Minibinder mutants against a SnoaL-like protein

The target is a SnoaL-like domain-containing protein from Actinomycetota.

Target sequence: MPAYPREELERMVRLWLDENARCERLGDWKPLARLYTEDATYGWNTGPGEDFMTVGREEIRDIALGVEMRGLEGWSYPYQRVLIDEEQGEVIGLWKQVADAKRPDGTPYQVAGIGGSWFRYGGDLMWSWQRDFFDFGNAAHLFLEMIKADVLSPGMKKRMEVAASGEPQPGHYRRGTAPVELW

Starting binder sequence: SGTHERKLKEVYKLMAERKPKTGQEEKDLLIARVYNAMIAQMYPWLDEESRKAVEENLDELAKMLKEGKPLEDVLETVKNFYDELMEKQRKR

Here is the predicted structure of the unmutated complex.
């Protein structure tokens, strides 16, 4: 028996897409945090040896939607498809990852392939659980291409230096050591 | 492994200590750091022969960095190793 009406899930999706688009235009994703329950978890796998996880609305706001988004100002994630499983109260949104720079021919730099977000609805127009997925290798190769073309923003260059530093980062865990399982 | 982790930390430190003098050297260093990180992410999935090769690559990079080799040469070394490693994985 479904825990929520499909119409409520549809309203949640519309709200999320509208808020996400607004945050992309602002270059600030922290306002999305109000769309997560107080005890929500949000994470993803960055590569074969590393998990990313945030536990609770405050960590989601400050880490997943804050520190972790630094350097991505001007990037966009246009949704290609949204799938609703009303029986399970779950949503999958599939998106592209489009950089803030364009090639000489006017086409944007973007990560090859498609990524996505898997959500569990928690009621009251909030997600209780989110896991993102994307091709780490394709993302890394785009960044290499953009470095070579000298089109990375100063913020993105700093982001890459931090990612390649081997230093601990908020929300980053060795695979299997996060406080909540990723999958 | 503990051996890989120790060697990787040394290379990370040596790369962080290197001060590029030009915009091109800055670019070369950043690319080299990205390739090094990509190889490190692959390590747990590699067979024993490839894991040993990664550890030897880390030894070579550390030596080059300590000797003050040009960043262009450091980049070429790590990039060529990555390309060879990826080619080997495709044939498997």
């Amino acid at each position: 028996m479904p825990a929520y009406p499909r119409e409520e899930l549809e309203r949640m999706v519309r709200l999320w897409l509208d808020e996400n688009a607004r945050c992309e235009r602002l270059g600030d994703w922290k306002p999305l945090a109000r769309l997560y329950t107080e005890d929500a978890t949000y994470g993803w796998n960055t590569g074969p040896g590393e998990d990313f996880m945030t536990v609770g609305r405050e960590e989601i706001r400050d880490i997943a939607l804050g520190v972790e988004m630094r350097g991505l100002e001007g990037w966009s994630y246009p949704y290609q498809r949204v799938l609703i499983d009303e029986e399970q109260g779950e949503v999958i949104g599939l998106w592209k990852q489009v950089a803030d720079a364009k090639r000489p021919d006017g086409t944007p730099y973007q990560v090859a392939g498609i990524g996505g977000s898997w959500f569990r609805y928690g009621g009251d127009l909030m997600w209780s659980w989110q896991r993102d997925f994307f091709d780490f290798g394709n993302a890394a190769h785009l960044f290499l291409e953009m470095i070579k073309a000298d089109v990375l923003s100063p913020g993105m260059k700093k982001r890459m230096e931090v990612a390649a530093s081997g230093e601990p980062q908020p929300g980053h865990y060795r695979r299997g050591t996060a406080p909540v399982e990723l999958w | 492994s503990g051996t890989h982790e120790r060697k990787l930390k040394e290379v990370y430190k040596l790369m962080a200590e290197r001060k590029p003098k030009t915009g091109q050297e800055e670019k070369d260093l950043l690319i080299a750091r990205v390739y090094n990180a990509m190889i490190a992410q692959m390590y747990p999935w590699l067979d024993e022969e490839s894991r040993k090769a990664v550890e030897e690559n880390l030894d070579e990079l550390a030596k080059m960095l300590k000797e003050g080799k040009p960043l262009e040469d450091v980049l070429e070394t790590v990039k060529n190793f990555y390309d060879e490693l990826m080619e080997k994985q495709r044939k498997r």

All structures and binding effects here are predicted by computation, and none is measured experimentally.

1. With the starting binder as the template, what does Y12T+K27L do? Result: Predicted affinity is far lower, and the template stays. In the template, Tyr12 on helix 1 rests against target Ala164, Ser165 and Gly166, while Lys27 on helix 2 grazes target Ile147, Lys148 and Asp150. The mutant cannot be placed reliably on the target, so its contacts are unknown. Losing the aromatic ring, the positive charge near Asp150, or both may be responsible.

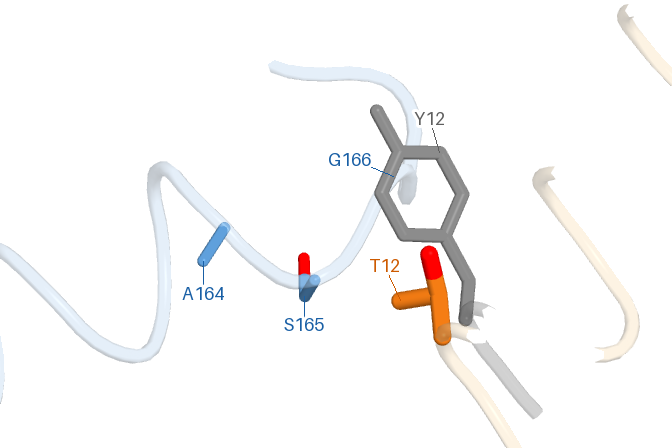
Y12T beside target Ala164, Ser165 and Gly166, with the old side chain gray, the new one orange and target residues blue. In every panel, a dashed line is a polar contact in that particular model; some don't hold up in repeat predictions, and the text doesn't count them.

2. How does K27R+I31S, on helix 2, compare? Result: It comes out far ahead in the prediction and becomes the template. Binder Arg27 lies against target Ile147 and forms a salt bridge with Asp150, plausibly helped by its long reach and broad charged group. Ser31 only brushes target Leu144 and Ile147, where Ile31 made fuller contact. Elsewhere, binder Glu26 gains a salt bridge with target Lys157, and binder Arg33 meets target Ala164. The share due to each mutation is unknown.

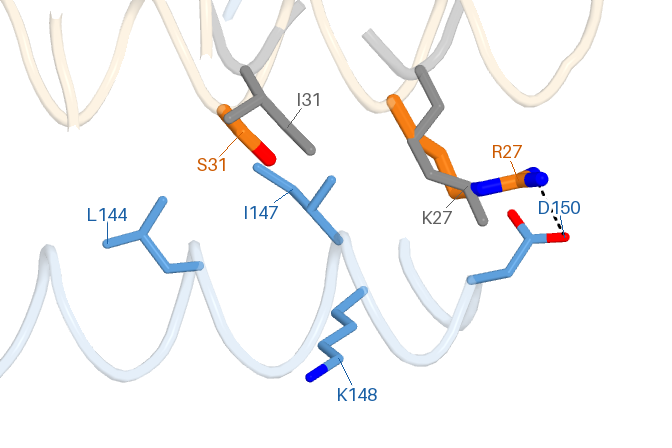
K27R+I31S with target Leu144, Ile147, Lys148 and Asp150.

3. What happens when Q41N shortens an amide side chain on helix 2? Result: Predicted affinity is about the same, so the template keeps Gln41. The glutamine contacts target Gly47 and Phe136, whereas the asparagine retains only Phe136. The Gly47 contact seems dispensable in this setting.

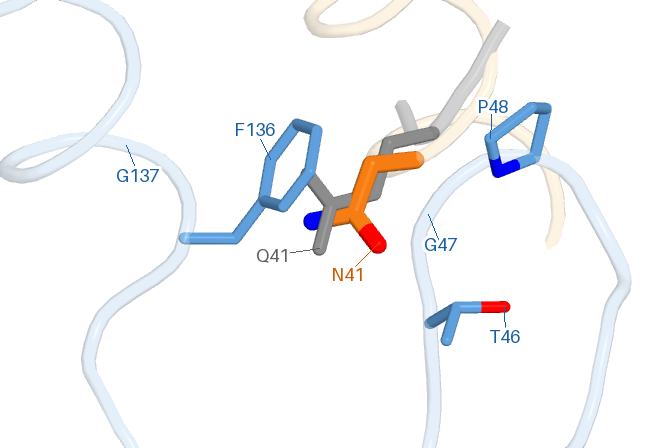
Q41N with target Thr46, Gly47, Pro48, Phe136 and Gly137.

4. What is the effect of E26G+R27M? Result: The predicted effect is strongly negative, and neither mutation is kept. Binder Met27 still touches target Ile147 and Asp150 but has no charge for a salt bridge. Gly26 gives up the bridge from Glu26 to target Lys157. The lost charge pairs are a likely cause, though glycine may also destabilize helix 2.

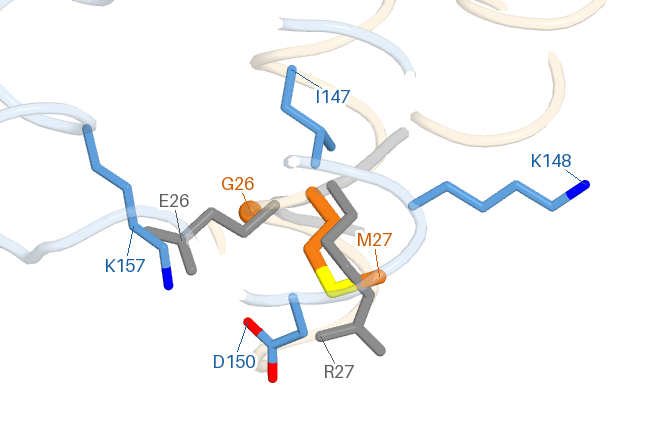
E26G+R27M with target Ile147, Lys148, Asp150 and Lys157.

5. Does W45S, further along helix 2, change anything? Result: The mutant scores about level with the template, which stays. Binder Trp45 only skims target Pro48, and the much smaller serine settles against that loop residue. The large ring apparently adds little in this template.

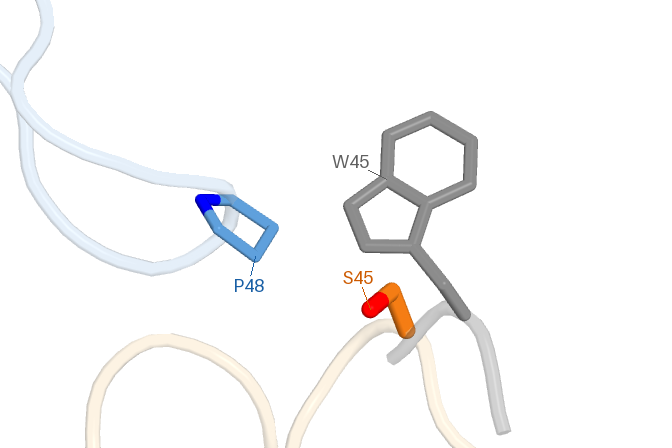
W45S beside target Pro48.

6. How does the binder fare with Q41Y? Result: The predicted effect is neutral, and Gln41 remains. The tyrosine meets target Gly47 and Phe136, just as the glutamine does. An aromatic ring might be expected to suit a neighboring phenylalanine, but no advantage appears.

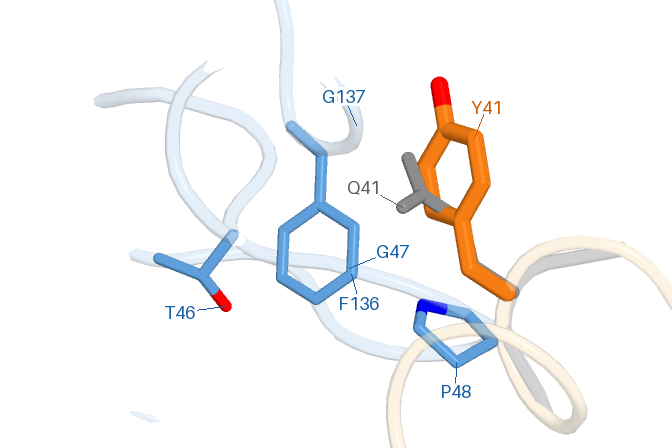
Q41Y with target Thr46, Gly47, Pro48, Phe136 and Gly137.

7. What follows from V34A, in the middle of helix 2? Result: This is a poorer predicted binder, so the template keeps Val34. The valine touches both Ala140 and Leu144 on a target helix, while alanine reaches only Leu144. The branched side chain probably fills this hydrophobic patch more completely.

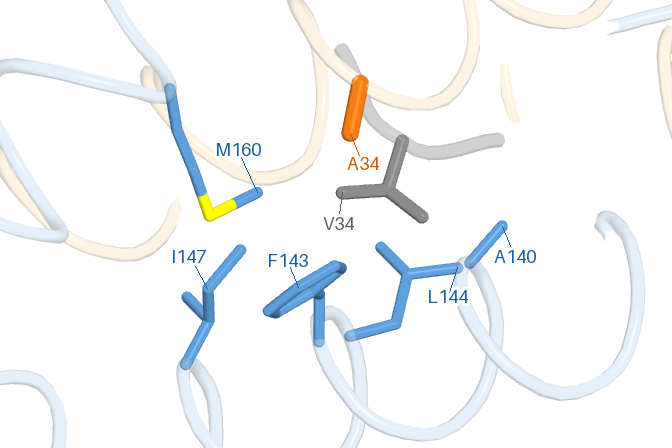
V34A with target Ala140, Phe143, Leu144, Ile147 and Met160.

8. Where does M15F, on helix 1, leave the design? Result: Predicted affinity is higher, and this mutant is the new template. Neither Met15 nor Phe15 holds a steady contact with the target, so the effect is presumably indirect, perhaps through the way the binder's helices fit together. Binder Ala37 now meets target Ala164, Gln41 hydrogen-bonds to target Glu50, and Trp45 hydrogen-bonds to the backbone of target Pro48. Meanwhile, binder Tyr12 and Arg33 lose their packing against Ala164, and binder Glu26 loses its bridge to target Lys157.

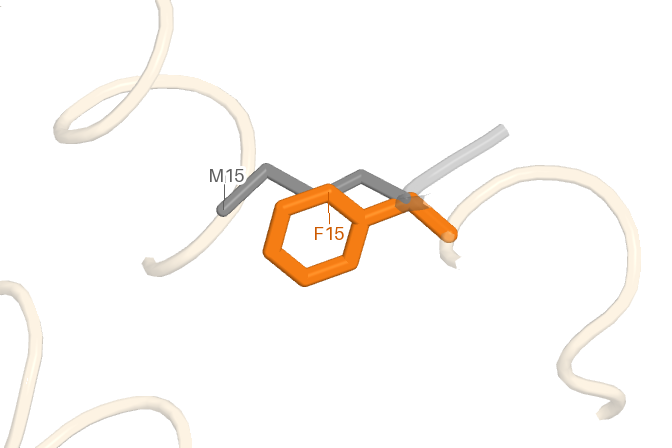
M15F, with no target residue close enough to be drawn.

9. What does R27K+M38S do to the prediction? Result: The mutant comes out behind and is set aside. Binder Lys27 stays against target Ile147 and Asp150 but, despite its positive charge, lacks the salt bridge of Arg27. On the same binder helix, Met38 covers target Ala140 and His141, whereas Ser38 scarcely reaches Ala140. Binder Tyr82 also loses its packing against His141. Either the missing bridge or the thinner packing could account for the drop.

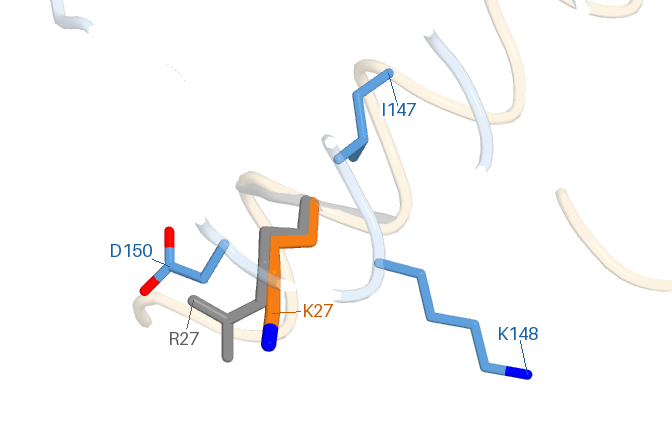
R27K with target Ile147, Lys148 and Asp150.

10. How does Q41S+W45L compare with the template? Result: Predicted affinity is essentially unchanged, and the template stands. Binder Ser41 and Leu45 both lean on target Pro48. Gone are the hydrogen bonds to target Glu50 and the Pro48 backbone, along with contacts to target Phe136 and Arg175. Those bonds may bring little net benefit, as is common where water competes for the same groups.

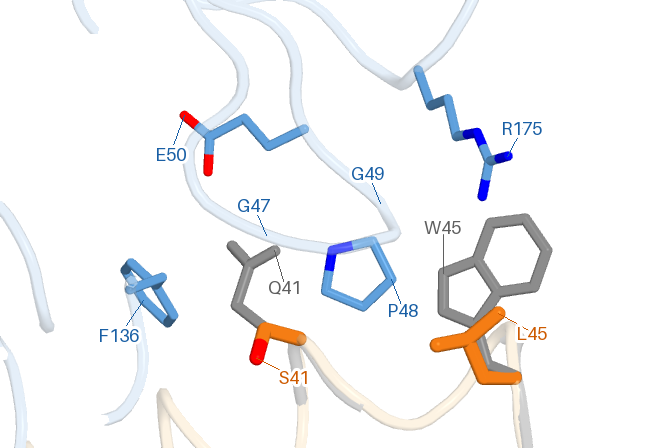
Q41S+W45L with target Pro48, Glu50, Phe136 and Arg175.

11. What comes of adding a methyl group through S31T? Result: The predicted effect is negative, so Ser31 stays in the template. Both side chains make only glancing contact with target Leu144 and Ile147, and the contacts do not explain the difference. Threonine branches close to the backbone, as the original isoleucine does, and that shape may fit poorly here.

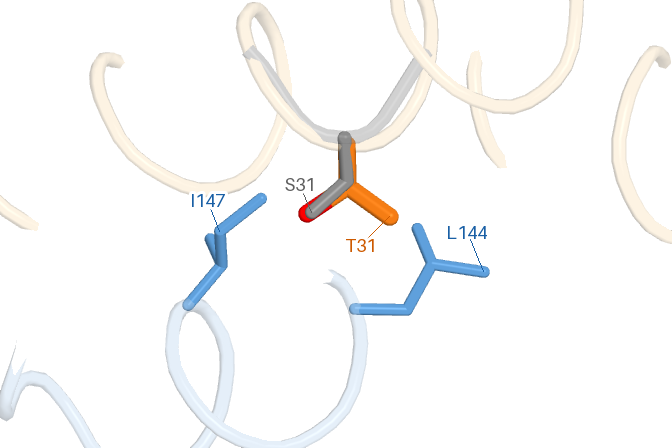
S31T beside target Leu144 and Ile147.

12. What about Q41Y+W45D? Result: It roughly ties with the template in the prediction and is not carried forward. Binder Tyr41 keeps the hydrogen bond to target Glu50 and the contact with Phe136, rests against Glu50, and adds a backbone-to-backbone hydrogen bond with target Gly49. Asp45 forms a salt bridge with target Arg175 but gives up the tryptophan's packing and its bond to target Pro48. The gains and losses may cancel.

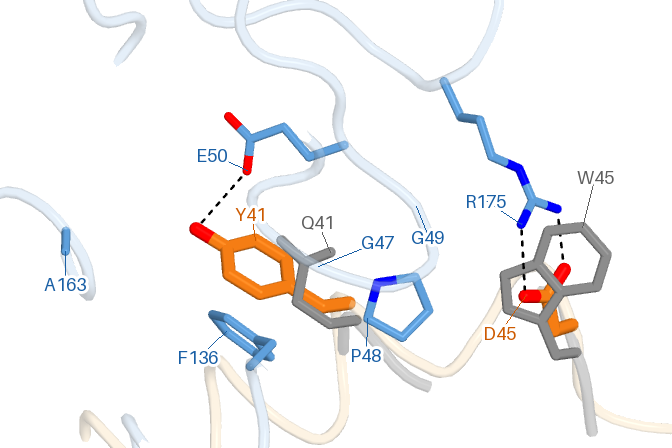
Q41Y+W45D with target Pro48, Gly49, Glu50, Phe136 and Arg175.

13. How does Q41N+W45V fare? Result: The mutant is a better predicted binder and takes over as the template. Binder Asn41 leaves target Glu50 and Phe136, nestles against Gly47 and hydrogen-bonds to the backbone of Thr46 and Gly49. Its own backbone also bonds with that of Gly49. Val45 stays against target Pro48, without the tryptophan's hydrogen bond or its contact with target Arg175. Since Q41N alone is neutral in mutant 3, the short amide may need Val45, Phe15 or both to reach this arrangement.

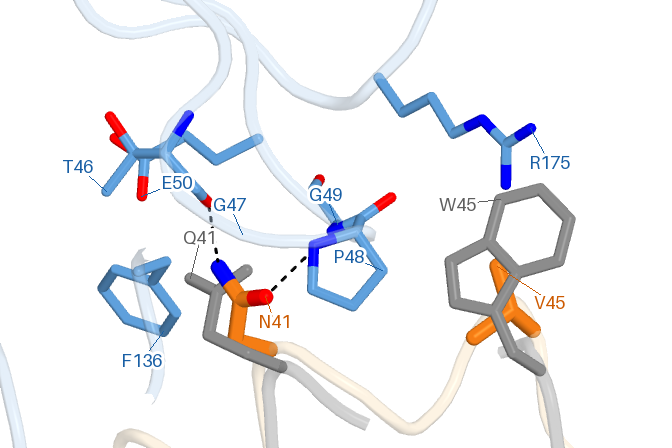
Q41N+W45V with target Thr46, Gly47, Pro48, Gly49, Glu50, Phe136 and Arg175.

14. What is the outcome of R33A+N41E, both on helix 2? Result: It scores far below the template, which is retained. Binder Glu41 touches target Phe136 but loses the bonds to Thr46 and Gly49. Unlike an amide, its carboxylate cannot donate a hydrogen bond. Arg33 only grazes target Ala164 and Ser165, and Ala33 still grazes Ala164, so position 41 is the likelier cause, although it is not isolated. The wider interface shifts too: binder Ala16, Glu26 and Val34 gain contacts, while Tyr12, Leu30 and Ala37 lose some.

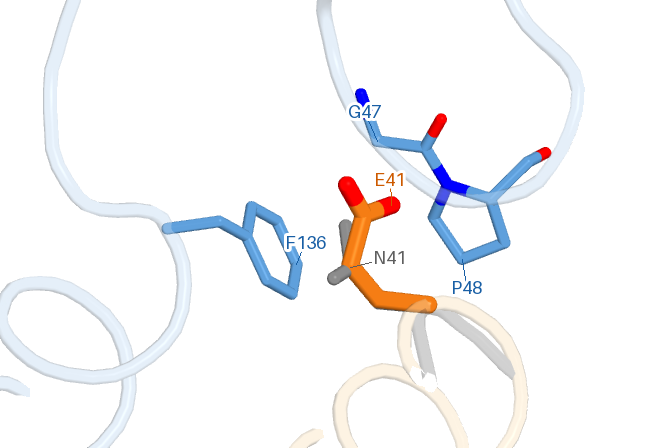
N41E with target Gly47, Pro48 and Phe136, the old binder laid onto the new pose.

15. Does E72K+Y82N, on helix 4, make a difference? Result: The prediction is about even, and the template is unchanged. Binder position 72 has no lasting target contact with either charge. Tyr82 hydrogen-bonds to target His141, whereas Asn82 makes no steady contact, which suggests that this bond contributes little.

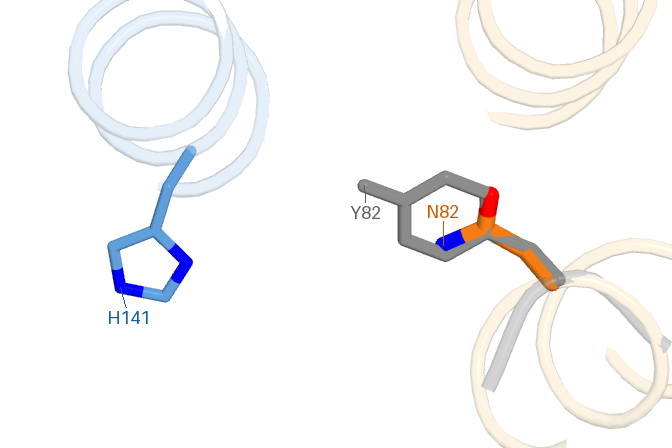
Y82N beside target His141.

The best design overall is mutant 13, which carries M15F+K27R+I31S+Q41N+W45V. Its predicted affinity is far higher than that of the starting binder, and its interface is modelled with confidence.

Final binder sequence: SGTHERKLKEVYKLFAERKPKTGQEERDLLSARVYNAMIANMYPVLDEESRKAVEENLDELAKMLKEGKPLEDVLETVKNFYDELMEKQRKR

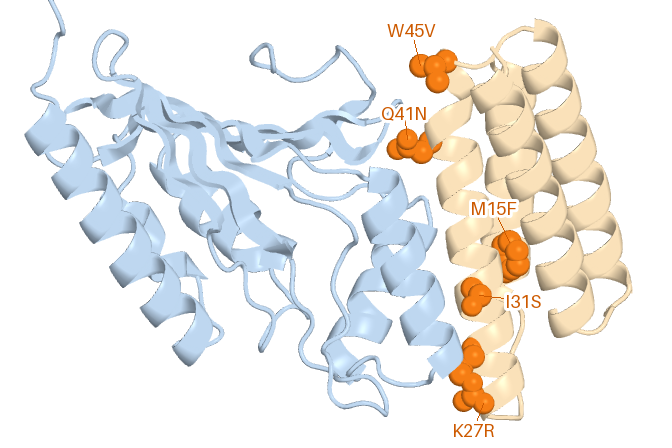
The whole final complex, with the target pale blue, the binder pale orange and the side chains that differ from the start as orange spheres.

What does this target want from a binder? The predictions favor a helix with a hydrophobic middle and polar anchors on either side. Binder Leu30, Val34, Tyr35, Ala37 and Met38 cover the target surface around Ala140, Leu144, Ile147, Met160 and Ala164, with binder Tyr12 alongside on target Ser165 and Gly166. On one side, the favored designs pair Arg27 with target Asp150 and have a small serine at 31. On the other, Asn41 bonds to the backbone of target Thr46 and Gly49, accompanied by a compact Val45 on target Pro48. Phenylalanine is favored at binder position 15, even without a steady target contact.

The predictions disfavor alanine at binder position 34 and threonine at 31. They also disfavor the paired mutations that remove Arg27, shrink Tyr12 or Met38, or put glycine at 26 or glutamate at 41, although individual blame there is uncertain. Hydrogen bonds to target Glu50 or His141 appear optional, and a salt bridge to target Arg175 brings no evident predicted gain.